# Fitting a nanobody to a Paenibacillus carrier domain

How can a binder cover exposed hydrophobic side chains while satisfying the polar groups beside them? This site on a carrier domain-containing protein from Paenibacillus mixes leucine and isoleucine with acidic residues and an open stretch of loop backbone.

Target: MNKFELVQSIISKIMNVPVEKVTLESVKSDFEHWDSLNQLNLVMELEAIFNVSIPIDEIANIDSVESILHILNSIHN

Starting nanobody: QLQLVESGGGLVQAGGSMRLSCAASRNIANSYAGWHRQAPGKQRELVAKILRGIPNYADSVKGRFTISRDNTKNTVYLQMNSLKVEDTAVYYCAALDLDELEVYWGQGTQVTVSS

The predicted pose of the binder on its target:
């Protein structure tokens, strides 16, 4: 699975939505269950699956699928 | 407001040990807490963090440093062993406030490792 498909699956699981509801254009406000606790749960899954450590400032600034992909790309170069 | 106060820094010889403490003004259990450091002329870098009870470490400190948390004291610790001159930096505590996803930083504590 590519990075987007992995992120898509993680958000689907954490936010309890069908995977097809998660698109490249999806933002935090599209999901009822995207609260602060689930943002930390999302980060934990991202760190585990991608084997990365996301900086604290980036954790606070996650607001969309695009922002997540940007963070993952910047950490891996 | 969440306040973070670091202590425990100072001068230590290479190969020595030191423990840093970060006291929080209120409960930070189940959130992000961590230690960053900034050496002269360098950018601030993550050293260690605890995120919902799971620790992570920078590669440069793995096996030498241990982060822990005492939730009864609202305190996060960094145990630093086998210290090296390159560990010299100002060490900052950081924590995330889950209510507003807001980052709070301490004022920093100097760690100086002499050869």

All structures and binding outcomes here are computed predictions, not measurements. Numbering is sequential along each chain and follows no antibody scheme.

At the start, binder Tyr32, Ala94, Val103 and Trp105 gather around target Ile56. In CDR2, Lys49 forms a salt bridge with target Glu47 and hydrogen bonds to target Ser53 and the Ile54 backbone, while binder Leu51 and Arg52 cover target Leu40 and Met44. Each step alters the working design, meaning the best one so far.

## Step 1: N56H and L98V

Problem: Would you keep the N56H, L98V variant or drop it?

Solution: Either way; predicted binding hardly shifts, and the working design stays. In CDR2, His56 grazes target Ser53 where the asparagine grazed Glu47. In CDR3, Val98 preserves leucine's packing against target Leu40 and its backbone hydrogen bond to Ser36, which needs no particular side chain.

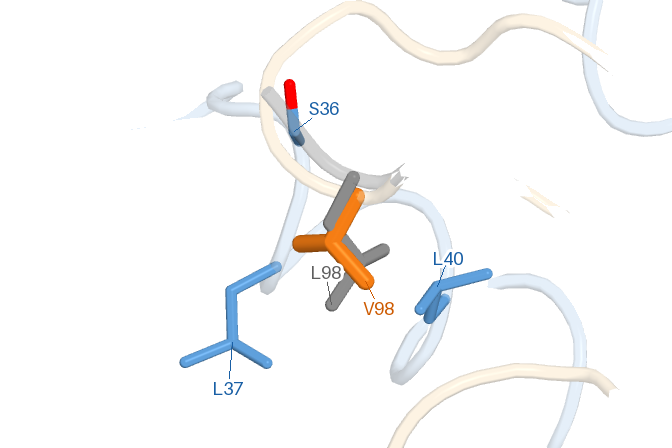
L98V beside target Ser36, Leu37 and Leu40, with the old side chain gray, the new one orange and target residues blue. Each close-up shows one of several predicted models, with close polar atoms joined by dashes; the text follows the consensus of the predictions, so the two can differ.

## Step 2: A29V, Y32L and A33M

Problem: Are A29V, Y32L and A33M in CDR1 likely to make the binder stickier?

Solution: No, predicted binding is about unchanged, so none is adopted. Binder residue 29 stays off the target, Leu32 keeps target Ile56 but loses Ile59, and binder Met33 only brushes Ile56. Framework His36 and Leu46 gain contacts while CDR2 loses some, perhaps an even trade.

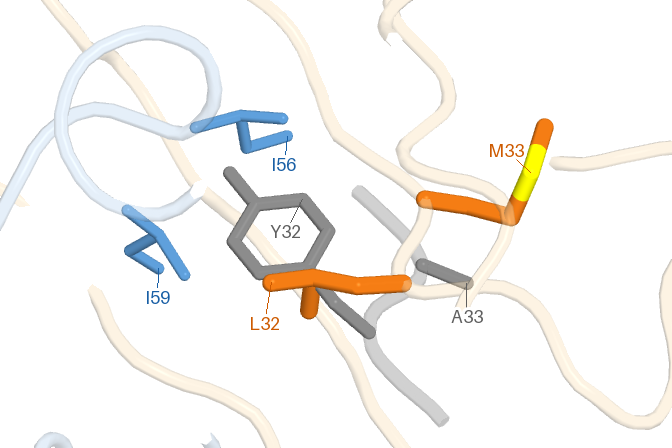
Y32L and A33M with target Ile56 and Ile59.

## Step 3: A94R and L101F

Problem: Do A94R and L101F in CDR3 compromise binding relative to the working design?

Solution: Yes, predicted binding falls sharply, and both are discarded. Binder Ala94 normally rests against target Ile56, and binder Leu101 against target Ser36 and Gln39. The variant cannot be placed reliably. A long, charged arginine may clash with the isoleucine, though the rigid phenylalanine could also fit poorly.

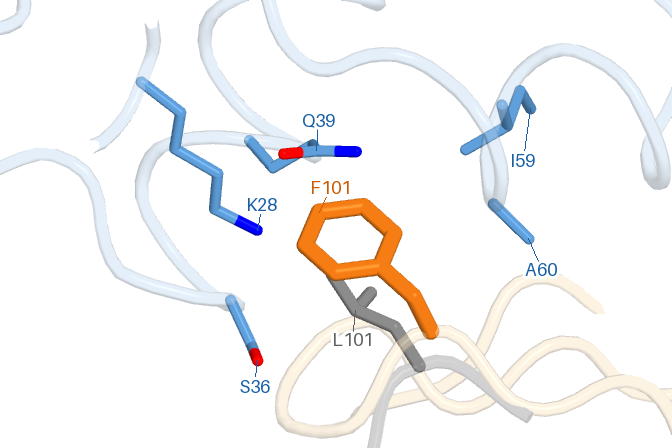
L101F overlaid on the earlier pose, near target Lys28, Ser36 and Gln39.

## Step 4: K49M, L51I and V103F

Problem: Would you keep or drop a variant with K49M, L51I and V103F?

Solution: Drop it; predicted binding suffers badly, and no dependable complex emerges. Methionine resembles lysine in shape but has no charge to pair with target Glu47. The other changes shift a branch point beside target Leu40 and Met44 and add a ring beside Ile56, so any of them may contribute.

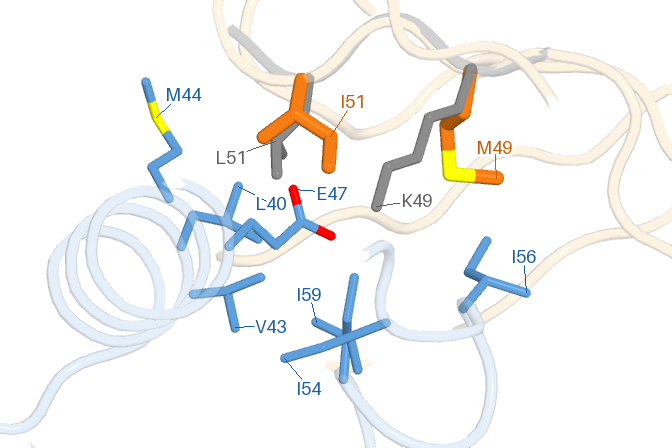
L51I and K49M overlaid on the earlier pose, near target Leu40, Met44 and Glu47.

## Step 5: K49M, R52I and V103W

Problem: Should K49M, R52I and V103W make the binder stickier?

Solution: No, it is predicted to be far less sticky and is set aside, its placement uncertain. Neither CDR2 replacement can supply the original polar bonds, from Lys49 to target Glu47 or from Arg52 to target Asn41. Tryptophan may also crowd target Ile56, where valine fits.

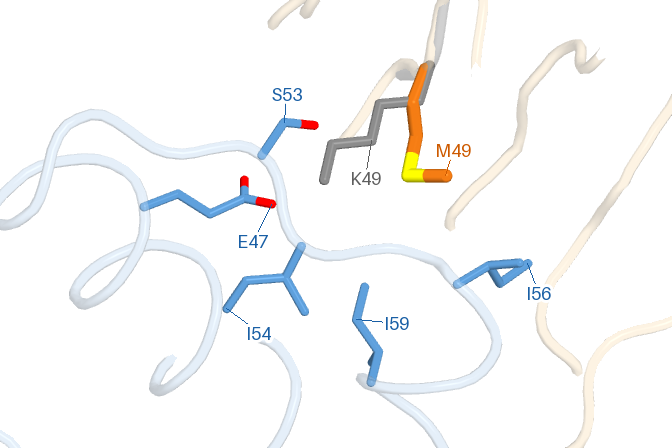
K49M overlaid on the earlier pose, near target Glu47, Ser53 and Ile54.

## Step 6: K49N and R52F

Problem: Do K49N and R52F compromise binding?

Solution: Yes, severely in the prediction, so neither is kept. No trustworthy arrangement is found. Phenylalanine could in principle replace arginine's packing against target Leu37, Leu40 and Met44. Asparagine, however, is neutral and probably too short to reach the partners of binder Lys49.

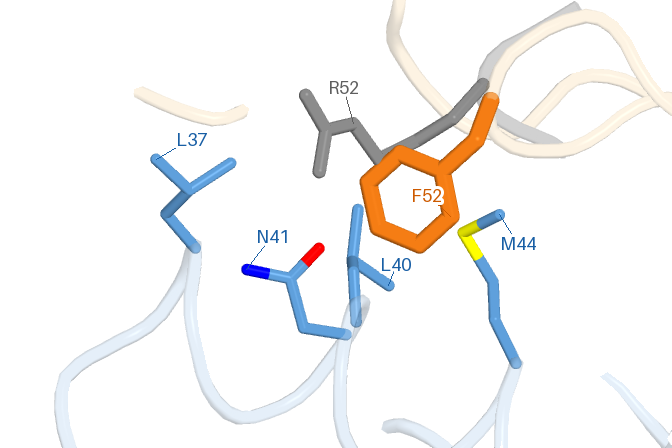
R52F overlaid on the earlier pose, near target Leu37, Leu40, Asn41 and Met44.

## Step 7: K49L and R52N

Problem: Is the K49L, R52N variant one to keep or drop?

Solution: Drop it; computed binding is far worse, with no well-defined pose. Leucine cannot form a salt bridge with target Glu47, and asparagine offers target Leu40 and Met44 less surface than arginine does. Both CDR2 charges vanish together, so their effects cannot be separated.

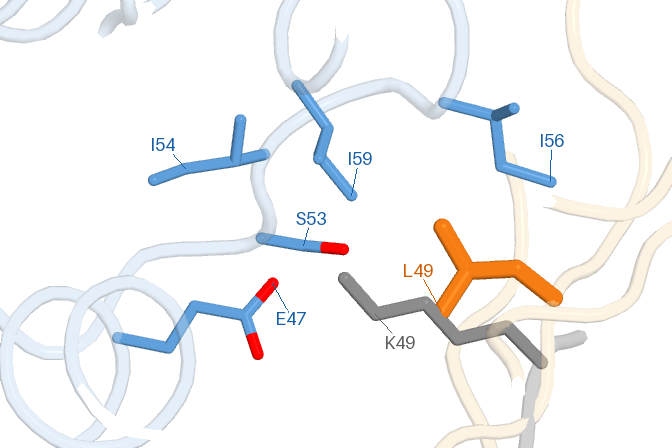
K49L with target Glu47, Ser53 and Ile54.

## Step 8: S31Y and R52K

Problem: Are S31Y in CDR1 and R52K in CDR2 likely to make the binder stickier?

Solution: Yes, it is predicted to be much stickier and becomes the working design. Yet neither new residue holds a steady contact: serine's light touch on target Leu40 goes, as do arginine's packing and its bond to target Asn41.

The gains lie in the framework. His36 hydrogen bonds to the backbone of target Ile56, Arg44 forms a salt bridge with target Asp57, and Leu46 meets target Ser53. Binder Tyr32, Lys49 and Leu51 lose their contacts with target Ile56, Ser53 and Met44, respectively. The nanobody may be settling differently, but neither change can take sole credit.

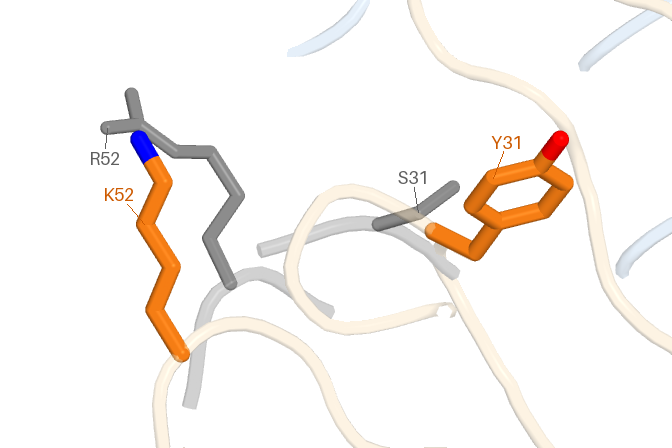
R52K and S31Y, with the old binder overlaid on the new pose and no target residue near enough to draw.

## Step 9: K52G and E100D

Problem: Do K52G and E100D compromise binding relative to the working design?

Solution: No, they are a predicted improvement, and both carry forward. Binder Gly52, like the lysine before it, makes no lasting contact. In CDR3, Asp100 just reaches target Ser36, where glutamate had no steady partner, while binder Val103 loses contact with target Asp57. These contacts do not explain the gain.

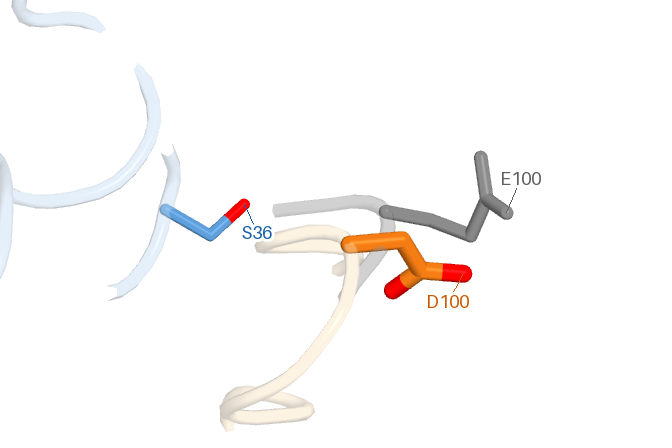
E100D with target Ser36.

## Step 10: K49H and L101S

Problem: Would you keep K49H with L101S or drop the pair?

Solution: Drop it; modelled binding suffers greatly. Binder His49 manages a hydrogen bond to target Glu47 but lacks lysine's salt bridge, its bond to the Ile54 backbone and its packing against Ile56. Binder Ser101 gives up target Ser36 and Gln39 and only skims Ala60. New packing by binder Tyr32 and Leu51 apparently cannot compensate.

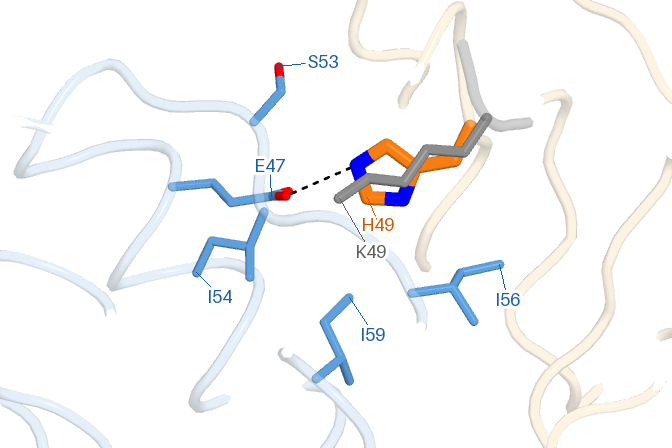
K49H with target Glu47, Ile54 and Ile56.

## Step 11: K49F and L98S

Problem: Are K49F and L98S likely to give a stickier binder?

Solution: No, it is expected to be far less sticky, and both are rejected. The complex is too uncertain to interpret. Phenylalanine cannot donate lysine's hydrogen bonds or pair with target Glu47, and small, polar serine is probably a poor substitute for leucine against target Leu40.

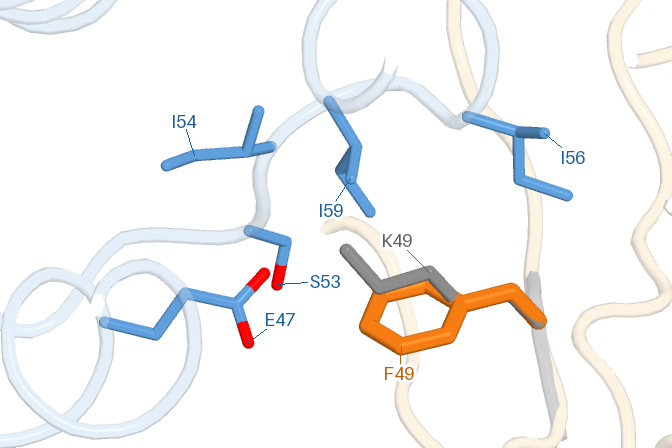
K49F overlaid on the earlier pose, near target Glu47, Ile54 and Ile56.

## Step 12: N56T and L98V

Problem: Do N56T and L98V compromise binding?

Solution: Yes, predicted binding weakens, so the working design stands. Binder Asn56 by now hydrogen bonds to target Ser53, whereas threonine only brushes Ser53 and Glu47. Binder Val98 still meets target Leu40. The lost bond is the likelier cause, consistent with step 1, where the asparagine has no such bond to lose.

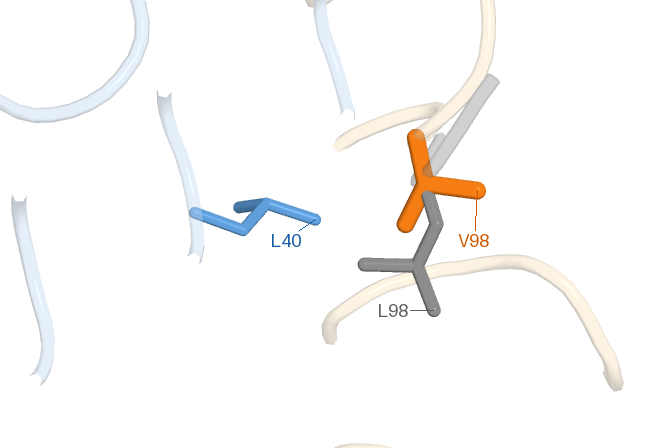
L98V with target Leu40.

## Step 13: G34M and K49I

Problem: Would you keep or drop the G34M, K49I variant?

Solution: Drop it; predicted binding is much poorer. The nanobody takes a different pose, with both new side chains against the target's own Ile49. Losing the salt bridge to target Glu47 may displace it, as may adding bulk at CDR1 Gly34, which lies close to target Ile56.

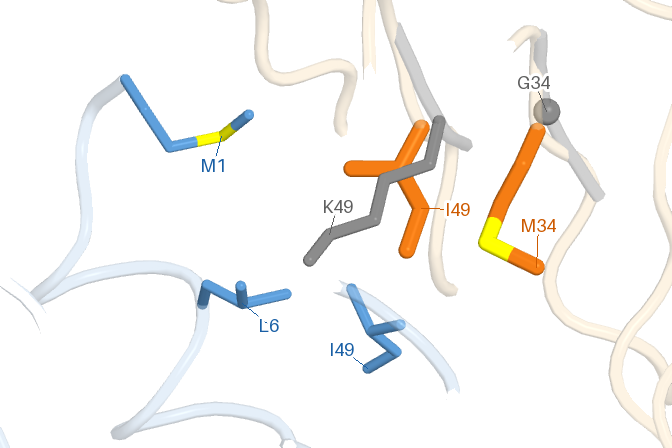
K49I and G34M near target Met1, Leu6 and Ile49, with the old binder overlaid on the new pose.

## Step 14: L96I and D100S

Problem: Should L96I and D100S in CDR3 make the binder stickier?

Solution: No, it is predicted to be less sticky, and neither is retained. Binder Ile96 extends leucine's contact with target Ile59 to Ile56 and Ala60, while binder Ser100 loses the faint touch on target Ser36. The wider packing does not explain the decline; altered branching or lost charge might.

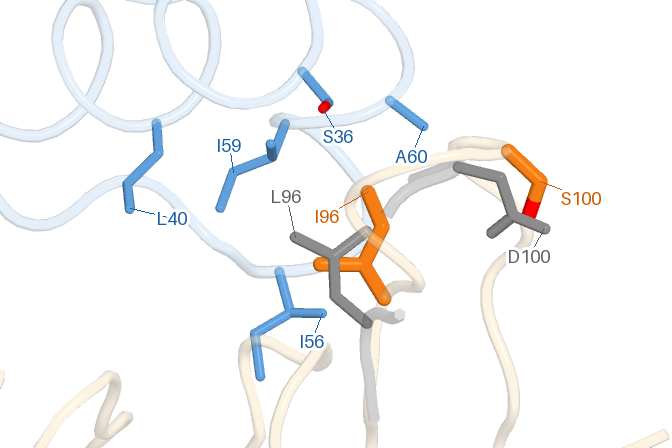
L96I and D100S with target Ser36, Ile56, Ile59 and Ala60.

## Step 15: Y32L, D97E and L98V

Problem: Do Y32L, D97E and L98V compromise binding relative to the working design?

Solution: No, computed binding improves, and all three are adopted. Binder Leu32 trades tyrosine's packing against target Ile59 for glancing contacts with Leu40, Ile56 and Ile59. Binder residue 97 stays clear of the target, and Val98 keeps target Leu40. Unchanged binder Leu96 now also reaches target Ile56 and Ala60, perhaps because smaller neighbours leave it room, though no single change is isolated.

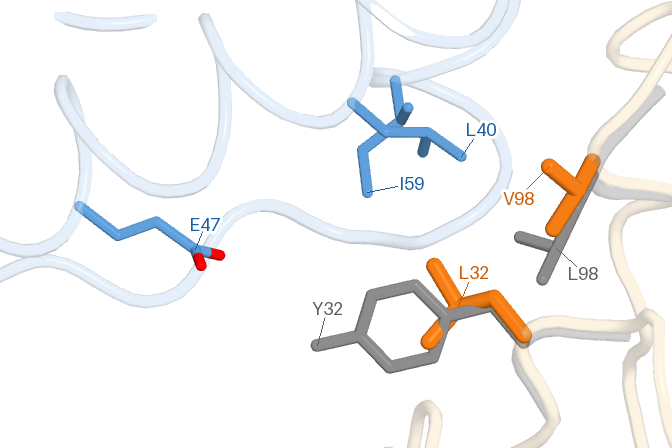
Y32L and L98V with target Leu40, Glu47 and Ile59.

## Step 16: G34F, D100H and L101T

Problem: Would you keep a variant with G34F, D100H and L101T?

Solution: Drop it; predicted binding suffers heavily, and no reliable fit appears. A ring in place of glycine may collide with target Ile56. Histidine removes a negative charge near target Ser36, and threonine may be too short to match leucine's reach across target Ser36, Gln39 and Leu40.

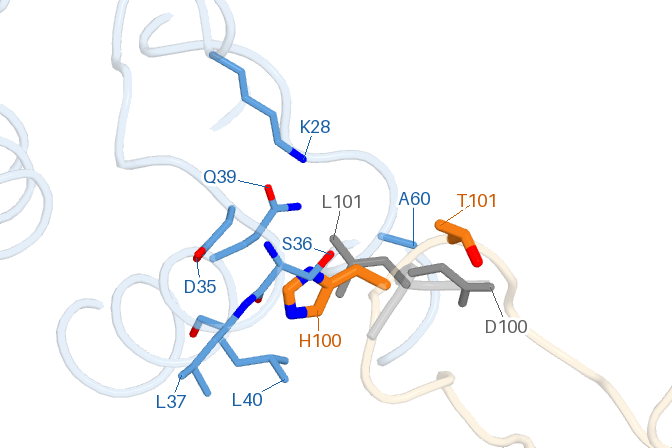
D100H and L101T overlaid on the earlier pose, near target Ser36, Gln39 and Leu40.

## Step 17: K49L and L96W

Problem: Are K49L and L96W likely to make the binder stickier?

Solution: No, it is predicted to be far less sticky and is discarded, with its pose unresolved. Leucine might mimic lysine's packing against target Ile56 and Ile59, but not its bonds to Glu47 and Ile54. Tryptophan may overfill the space beside target Ile56, Ile59 and Ala60.

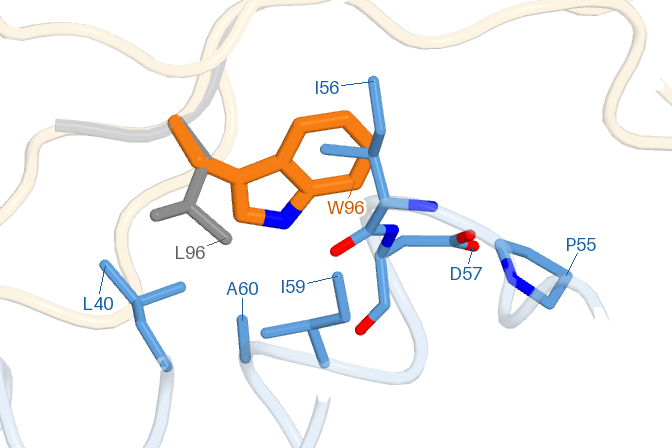
L96W overlaid on the earlier pose, near target Ile56, Ile59 and Ala60.

## The resulting design

The best design comes from step 15 and carries S31Y, Y32L, R52G, D97E, L98V and E100D. Its interface is modelled with confidence, and its predicted binding is far better than the starting nanobody's.

Final sequence: QLQLVESGGGLVQAGGSMRLSCAASRNIANYLAGWHRQAPGKQRELVAKILGGIPNYADSVKGRFTISRDNTKNTVYLQMNSLKVEDTAVYYCAALEVDDLEVYWGQGTQVTVSS

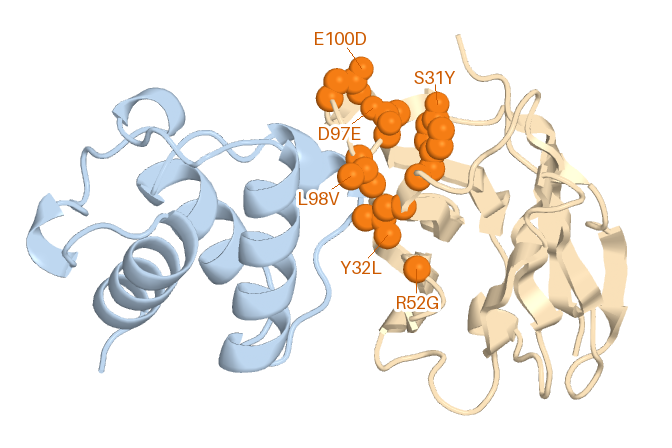
The whole final complex, with the target pale blue, the binder pale orange and side chains that differ from the start as orange spheres.

## What this target wants

The predictions favor lysine at binder position 49. Its charged tip pairs with target Glu47 and bonds to the Ile54 backbone, while its hydrocarbon stem lies against Ile56 and Ile59. Every variant replacing it fares far worse, although each also carries other changes.

Around target Ile56, they favor small binder residues at 34 and 94 and leucine at 96. Aliphatic binder Val98 and Leu101 cover target Leu40, and the backbone of binder Asp99 bonds to target Ser36.

Along the target stretch from Ser53 to Asp57, they favor polar partners backed by packing. Binder Asn56 and the Tyr57 backbone bond to target Ser53, binder His36 bonds to the target Ile56 backbone, and binder Arg44 pairs with target Asp57. Framework Leu46 and Trp105 pack alongside. Binder position 52 needs no long side chain.

The patterns to avoid, all inferred from combined changes, are replacing binder Lys49, adding bulk at 34, 94, 96 or 103, exchanging Leu101 for a polar or aromatic residue, and losing the hydrogen bond from Asn56.